Nanobody substitutions against a Floricoccus Nudix hydrolase

The site on this Nudix hydrolase domain-containing protein from Floricoccus posed a problem of mixed chemistry. Aromatic and aliphatic side chains lay among both acids and bases, so a binder had to cover nonpolar surface while placing its own charges with care. All structures and binding outcomes here are predictions from modeled complexes, not measurements.

Target sequence: MTNDLTILTDDGKVNVRTAAWIEHDGKLLVCKFFDGVISLPGGRIKFGETSQEAVKREVYEEIGEKPKSAKFMAVIENLFNLKVPYHEYLFVYKVEIDYKSEYQPNEENNQTLFWIDMNEIDSLQPKELLKLKGLSDNKLPLHLVNID

Starting nanobody (VHH) sequence: EVQLLESGGGLVQAGDSLRLSCAASGRISSNYAMGWFRQAPGKEREFVAAISWSDGSTYYADSVKGRFTISRDNAKNTVYLQMNSLKPEDTAIYYCAALYTGGRFRITDPEDYQYWGQGTQVTVSS

In silico complex, binder last:
Amino acid sequence: MTNDLTILTDDGKVNVRTAAWIEHDGKLLVCKFFDGVISLPGGRIKFGETSQEAVKREVYEEIGEKPKSAKFMAVIENLFNLKVPYHEYLFVYKVEIDYKSEYQPNEENNQTLFWIDMNEIDSLQPKELLKLKGLSDNKLPLHLVNID
Amino acid sequence: EVQLLESGGGLVQAGDSLRLSCAASGRISSNYAMGWFRQAPGKEREFVAAISWSDGSTYYADSVKGRFTISRDNAKNTVYLQMNSLKPEDTAIYYCAALYTGGRFRITDPEDYQYWGQGTQVTVSS
């Protein structure tokens, strides 16, 4: 049983997730997942919490830091197919935390955190995240769409 | 579509070993992880072990580290769970599961797995 915003319907599955965009000195903090994919720290939003609350919780759980700020950056609609069709909303926040070369998560997970040069993020998933690179605050937020 | 079929469960005594198999129908691509979960009576389904299909990397729950080994045979589309030094606390229905991850999903969370087998009973008597 979970209180995550993941809903199975007759037509497919709806997910509502959040992700943290954390920069320092031209680097982005990313996760390497078990299958080798590179993405942002984050996770599913829980029933009754806002996306901003969720990203702060996920940063605390996965990175071990309390965010100093979290500002809405983008929403990505992500339509893809696995066993069933997925319709996913990904809320991306620009998050500020104290810089450390290594972080200690507050919950065990199967992710490896590391800083990657902003010029080397071409493999970041979902690819729509790359459209956020180098944007000033007055160009945000963005509404982005991926249809597989 | 992926279908999963577990085998190898049974009744054993504490200290014994048992090997579970999970055969997958269809092709498993490099973006999949395969995992084992277990569910004891009155408890929630819990993570046991996972293996990446691409490079064979493994991850284990703390309760089974050092005793259980997950492995794969890509040619047979089969994953195995070798269970050594079994304890009565290992008694459960063991489920094979498959996760197409794409960087979105957690291998320890049963809610993230898309395909499930029917389960095989393992009973460890003292």

Numbering is sequential along each chain, with no antibody scheme applied. Substitutions are always in the binder. The starting design, which was the initial running best, gathered CDR1, CDR2 and CDR3 residues around target F34, while CDR3 also reached target D35, R44, F80, L82, K83 and E88.

Y100M/R106Q, both in CDR3, was predicted to be deleterious. Binder Y100 had rested on target L82, while R106 had no consistent partner. The mutant could not be placed reliably on the target, so its contacts were unknown and neither substitution could be singled out.

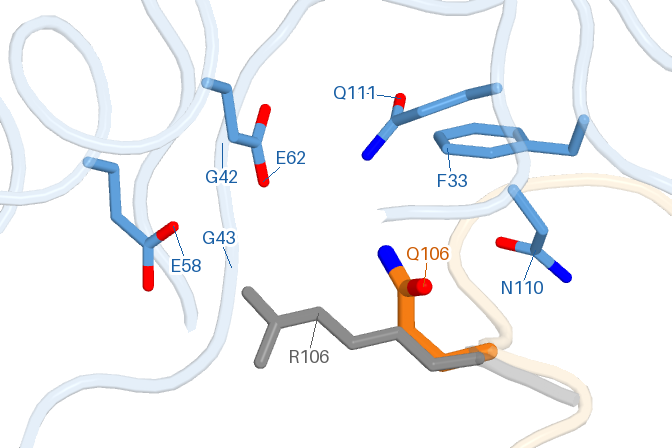
R106Q near target F33, E58 and E62, with the old side chain in gray, the new one in orange and target residues in blue. The close-ups each come from a single predicted structure, whose polar contacts are dashed; a bond that most other predictions lack is treated as absent in the text.

The CDR3 substitution R104N was also predicted to be deleterious. The arginine had formed a salt bridge with target E88 and lain against F80 and the like-charged R17. Asparagine gave no dependable model of the complex, suggesting that a short, neutral amide could not replace the arginine's reach and charge.

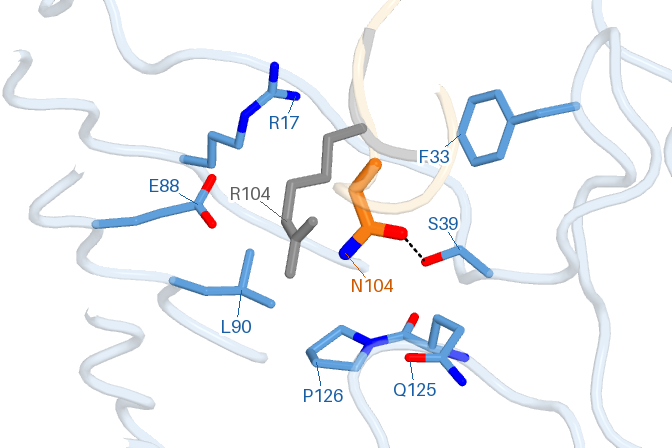
R104N with target R17, S39 and E88.

For G102K/R104S in CDR3, the prediction was deleterious. The backbone of binder G102 had hydrogen-bonded to target D35, and the mutant's position was too uncertain to show new contacts. Losing R104 may have been enough to explain this, so the lysine could not be judged separately.

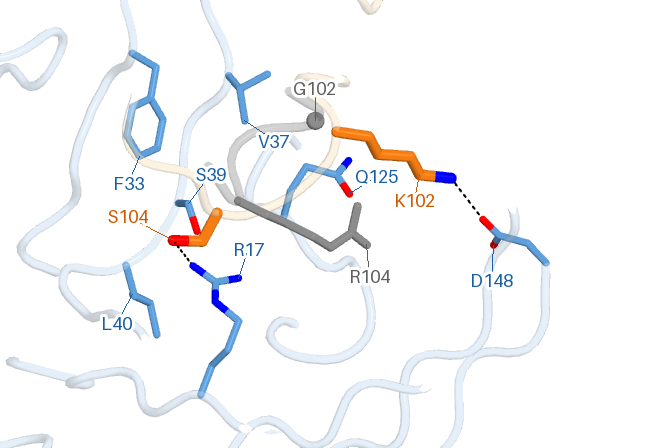
G102K/R104S with target R17, V37, S39 and D148.

A50V/T58M, in CDR2, was predicted to be neutral. Valine lay against target F34 as alanine had, and position 58 only grazed that ring with either side chain. Binder R104 moved away from target R17, but the added bulk found no new partner, and the running best stood.

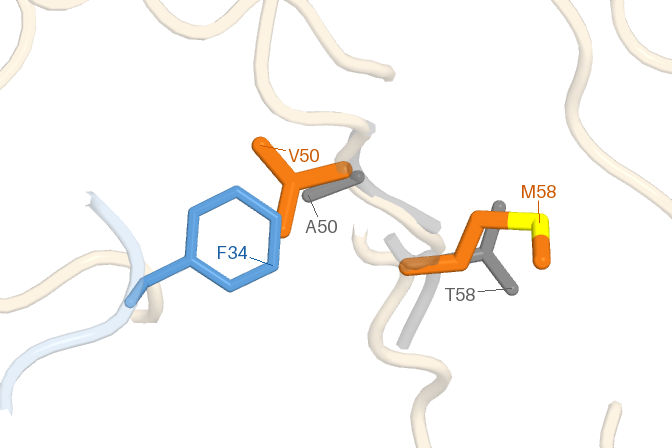
A50V/T58M beside target F34.

D112Q in CDR3 was predicted to be deleterious. The aspartate had formed a salt bridge with target R44, and the mutant had no reliable binding arrangement. Glutamine can hydrogen-bond but lacks the negative charge, so that ion pair probably helped anchor the loop.

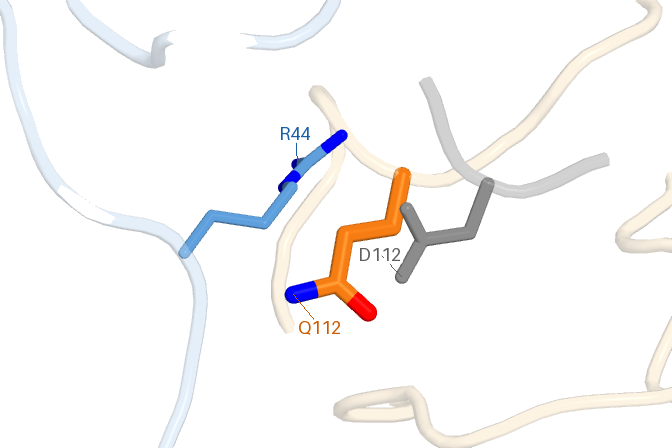
D112Q beside target R44.

G102R was predicted to be beneficial and became the running best. In place of glycine's backbone bond to target D35, the arginine lay along F80 and L82 and formed a salt bridge with D148. Its long aliphatic stem and charged tip seemed well suited to a nonpolar patch bordered by an acid. Binder T101 and G103 also gained backbone hydrogen bonds to target D35 and S39, respectively.

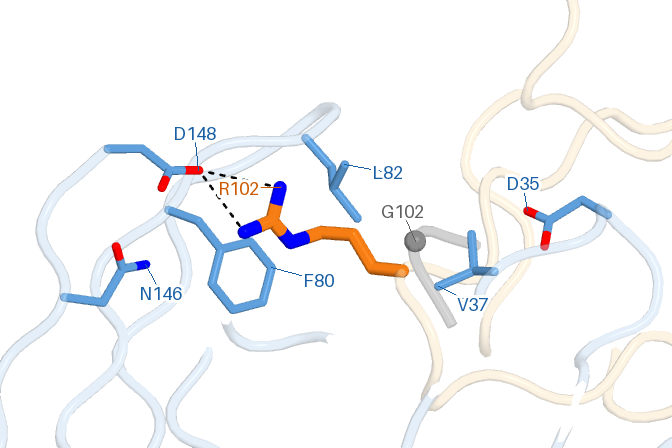
G102R with target D35, F80, L82 and D148.

I51V/R102V, spanning CDR2 and CDR3, was predicted to be deleterious. Position 51 only brushed target F34 before and after. Valine at 102 gave up the D148 salt bridge and the F80 contact, merely skimming target D35, V37 and L82, and the neighboring backbone bonds disappeared. The lost arginine was the likelier cause, though it was not isolated.

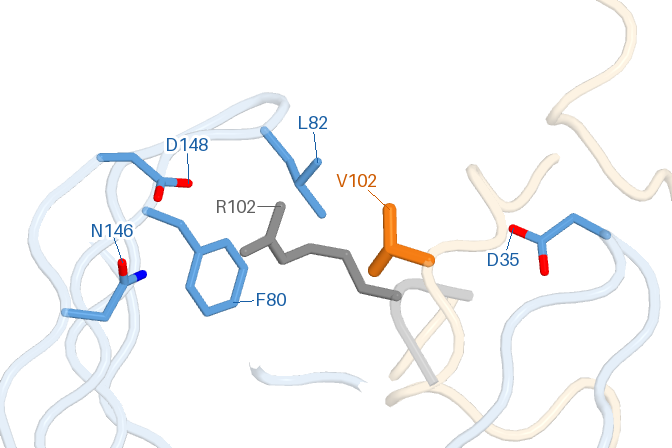
R102V with target F80, L82 and D148.

The CDR3 pair T101R/I107V was predicted to be beneficial and was carried forward. Threonine had touched target F33 and hydrogen-bonded to D35, whereas arginine formed a salt bridge with D35 and leaned on V37. Valine at 107 kept isoleucine's contact with target F34 but not with N110. Binder A33 and A50 left F34, and Y59 traded a hydrogen bond to target E108 for one to the N109 backbone. The new ion pair was a plausible source of the gain, but the substitutions were not tested apart.

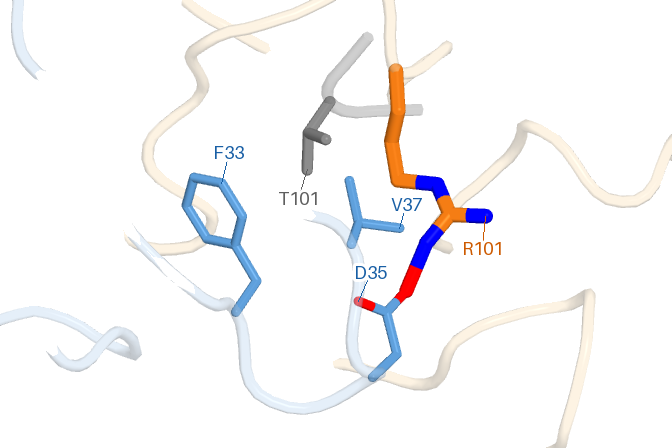
T101R with target F33, D35 and V37.

R102L/V107A was predicted to be strongly deleterious. Leucine covered target F80 and L82 but could not pair with D148, while alanine still touched F34 with less surface to offer. As with valine at 102, nonpolar contact seemed a poor replacement for the charged tip, although trimming position 107 may have added to the loss.

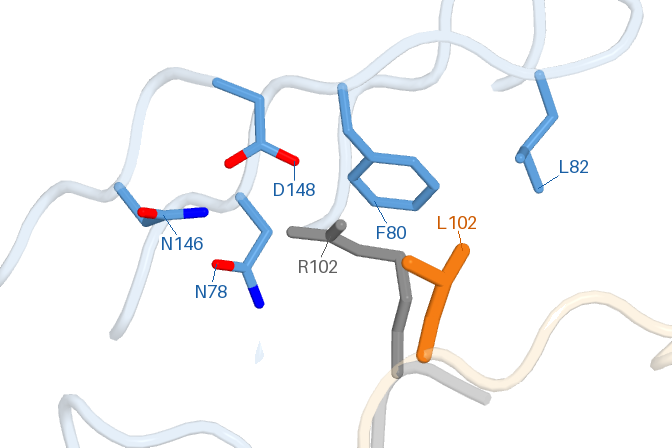
R102L with target F80, L82 and D148.

D55S/R106K was predicted to be beneficial and became the new running best. In CDR2, D55 had sat at the edge of target D35, and serine made no lasting contact. In CDR3, R106 had by now formed a salt bridge with target E62, which lysine kept while adding contact with F33. Binder S52 lost its packing against F34. Relief of repulsion between the aspartates, a better fit for lysine, or both could have accounted for the gain.

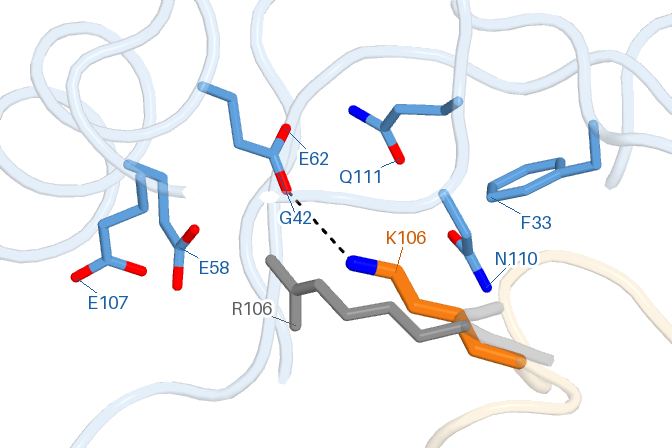
R106K with target F33, E58 and E62.

G103F in CDR3 was predicted to be neutral and was not kept. Glycine's backbone hydrogen bond to target Q125 gave way to ring contacts with N78, F80, Q125 and P126, and binder K106 left target F33. The ring could be accommodated, but its gains apparently only offset the losses.

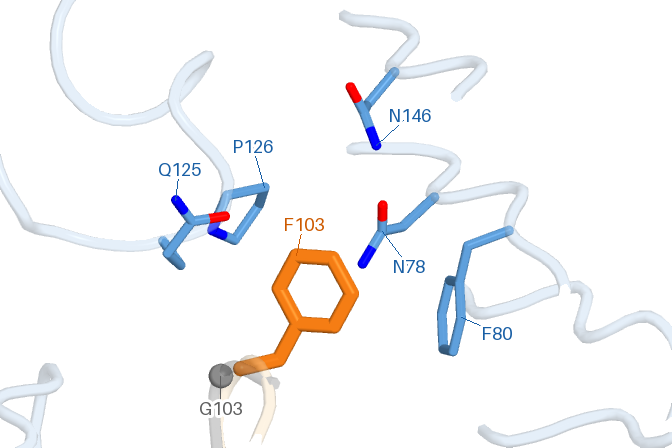
G103F with target N78, F80, Q125 and P126.

Combining it with a CDR1 substitution, as N31T/G103F, was predicted to be deleterious. Neither residue at 31 engaged the target steadily. F103 again replaced the Q125 bond, lying against target N78, F80 and P126, but binder F105 shifted from target R17, F80 and Y86 to F33. New contacts from binder S52 to target F34 and K106 to target E58 evidently did not compensate. The contacts did not explain how N31T contributed.

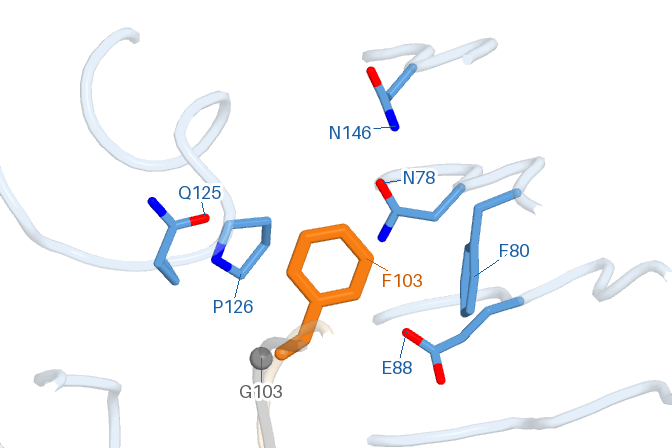
G103F in the N31T/G103F mutant, with target N78, F80 and P126.

Q114D, late in CDR3, was predicted to be deleterious. Glutamine had lain against target L82 and K83. The shorter aspartate kept L82 and hydrogen-bonded to Y86, but lost K83 despite their opposite charges. Binder G103, R104 and F105 also lost contacts with target Q125, the L40 backbone and R17, respectively, suggesting a disturbance along the loop.

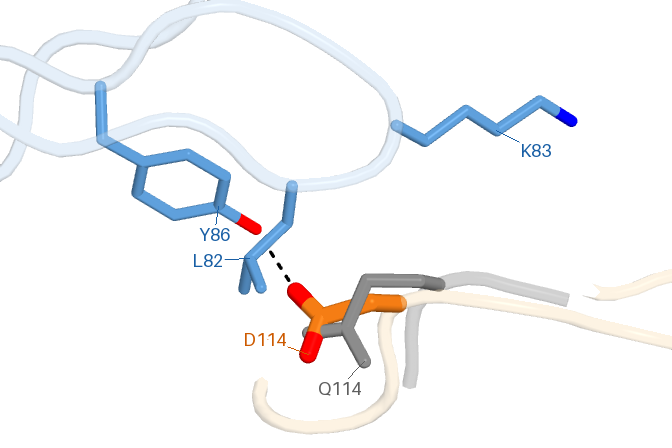
Q114D with target L82, K83 and Y86.

The prediction for S52T in CDR2 was deleterious. Serine had only skimmed target F34 and D35, while threonine sat against F34. Binder S57 and Y59 lost that ring, however, and G103 lost its bond to target Q125, although R102, R104 and F105 gained contacts. The extra methyl group may have displaced more useful neighbors.

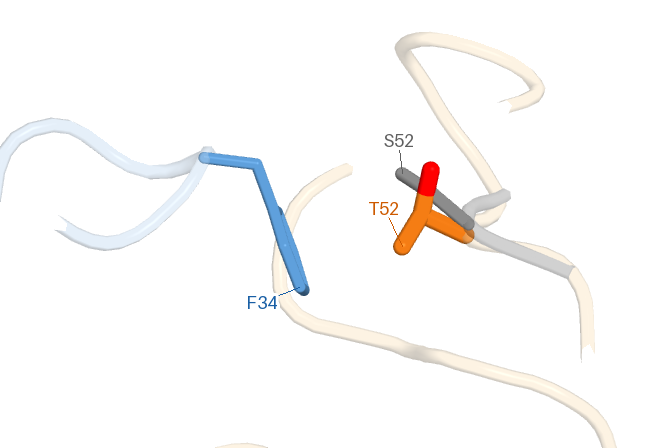
S52T beside target F34, with the old binder laid onto the new pose.

V107L was predicted to be deleterious. Both side chains touched target F34, but with leucine, binder K106 lost target F33. Shape may have mattered, since valine and the original isoleucine both branch next to the backbone, but the contacts explained little of the decline.

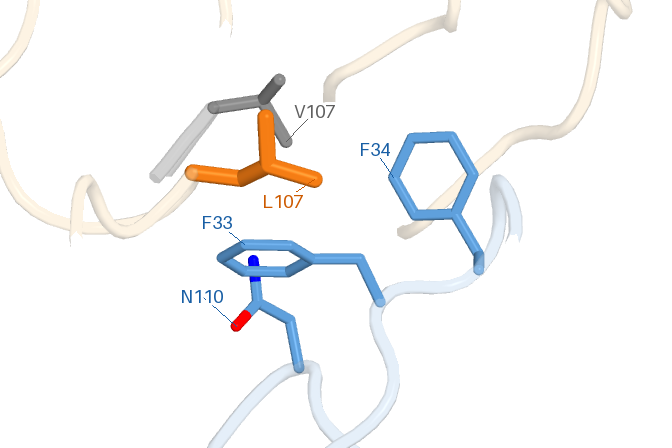
V107L with target F33, F34 and N110.

G103F/Q114D was predicted to be strongly deleterious, although separately these had been neutral and plainly deleterious, respectively. F103 exchanged the bond to target Q125 for contact with just N78 and P126, and D114 again traded K83 for Y86 while keeping L82. Binder R101, R104 and F105 lost target V37, Q111 and R17, respectively, while S57, F105 and V107 gained contacts elsewhere. The loop apparently tolerated the ring less well once position 114 had changed.

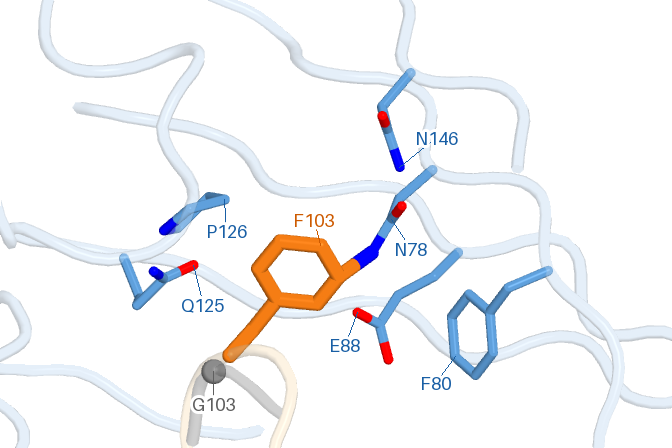
G103F in the G103F/Q114D mutant, with target N78, Q125 and P126.

The best design overall carried D55S/T101R/G102R/R106K/I107V. It was predicted to bind far better than the start, with moderate confidence in the modeled interface.

Final sequence: EVQLLESGGGLVQAGDSLRLSCAASGRISSNYAMGWFRQAPGKEREFVAAISWSSGSTYYADSVKGRFTISRDNAKNTVYLQMNSLKPEDTAIYYCAALYRRGRFKVTDPEDYQYWGQGTQVTVSS

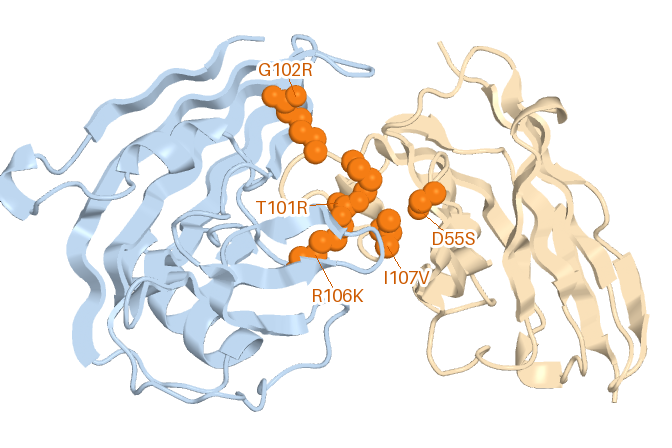
The final complex, with the target in pale blue, the binder in pale orange and the side chains that differ from the start as orange spheres.

For this target, the predictions favored a CDR3 with long basic side chains facing the target's acids: R101 at D35, R102 across F80 to D148, and R104 and K106 at E62. R104, which had begun beside target E88, ended up also hydrogen-bonding to S39, Q111 and the L40 and G42 backbone. The target's bases were met by acids, with D112 pairing with R17 and R44, supported in the final model by D109 at R44 and E111 at K13. Target F34 was covered by binder S57, Y59 and a compact V107, target F80 and Y86 by the aromatic F105, and target L82 and K83 by Y100, a neutral Q114 and Y115.

The predictions argued against removing the charge at binder 102, 104 or 112, shortening Q114 to an acid, or adding bulk beside target F34 with threonine at 52 or leucine at 107. A ring at 103 was at best neutral. On the whole, they favored well-placed charge pairs over extra nonpolar bulk.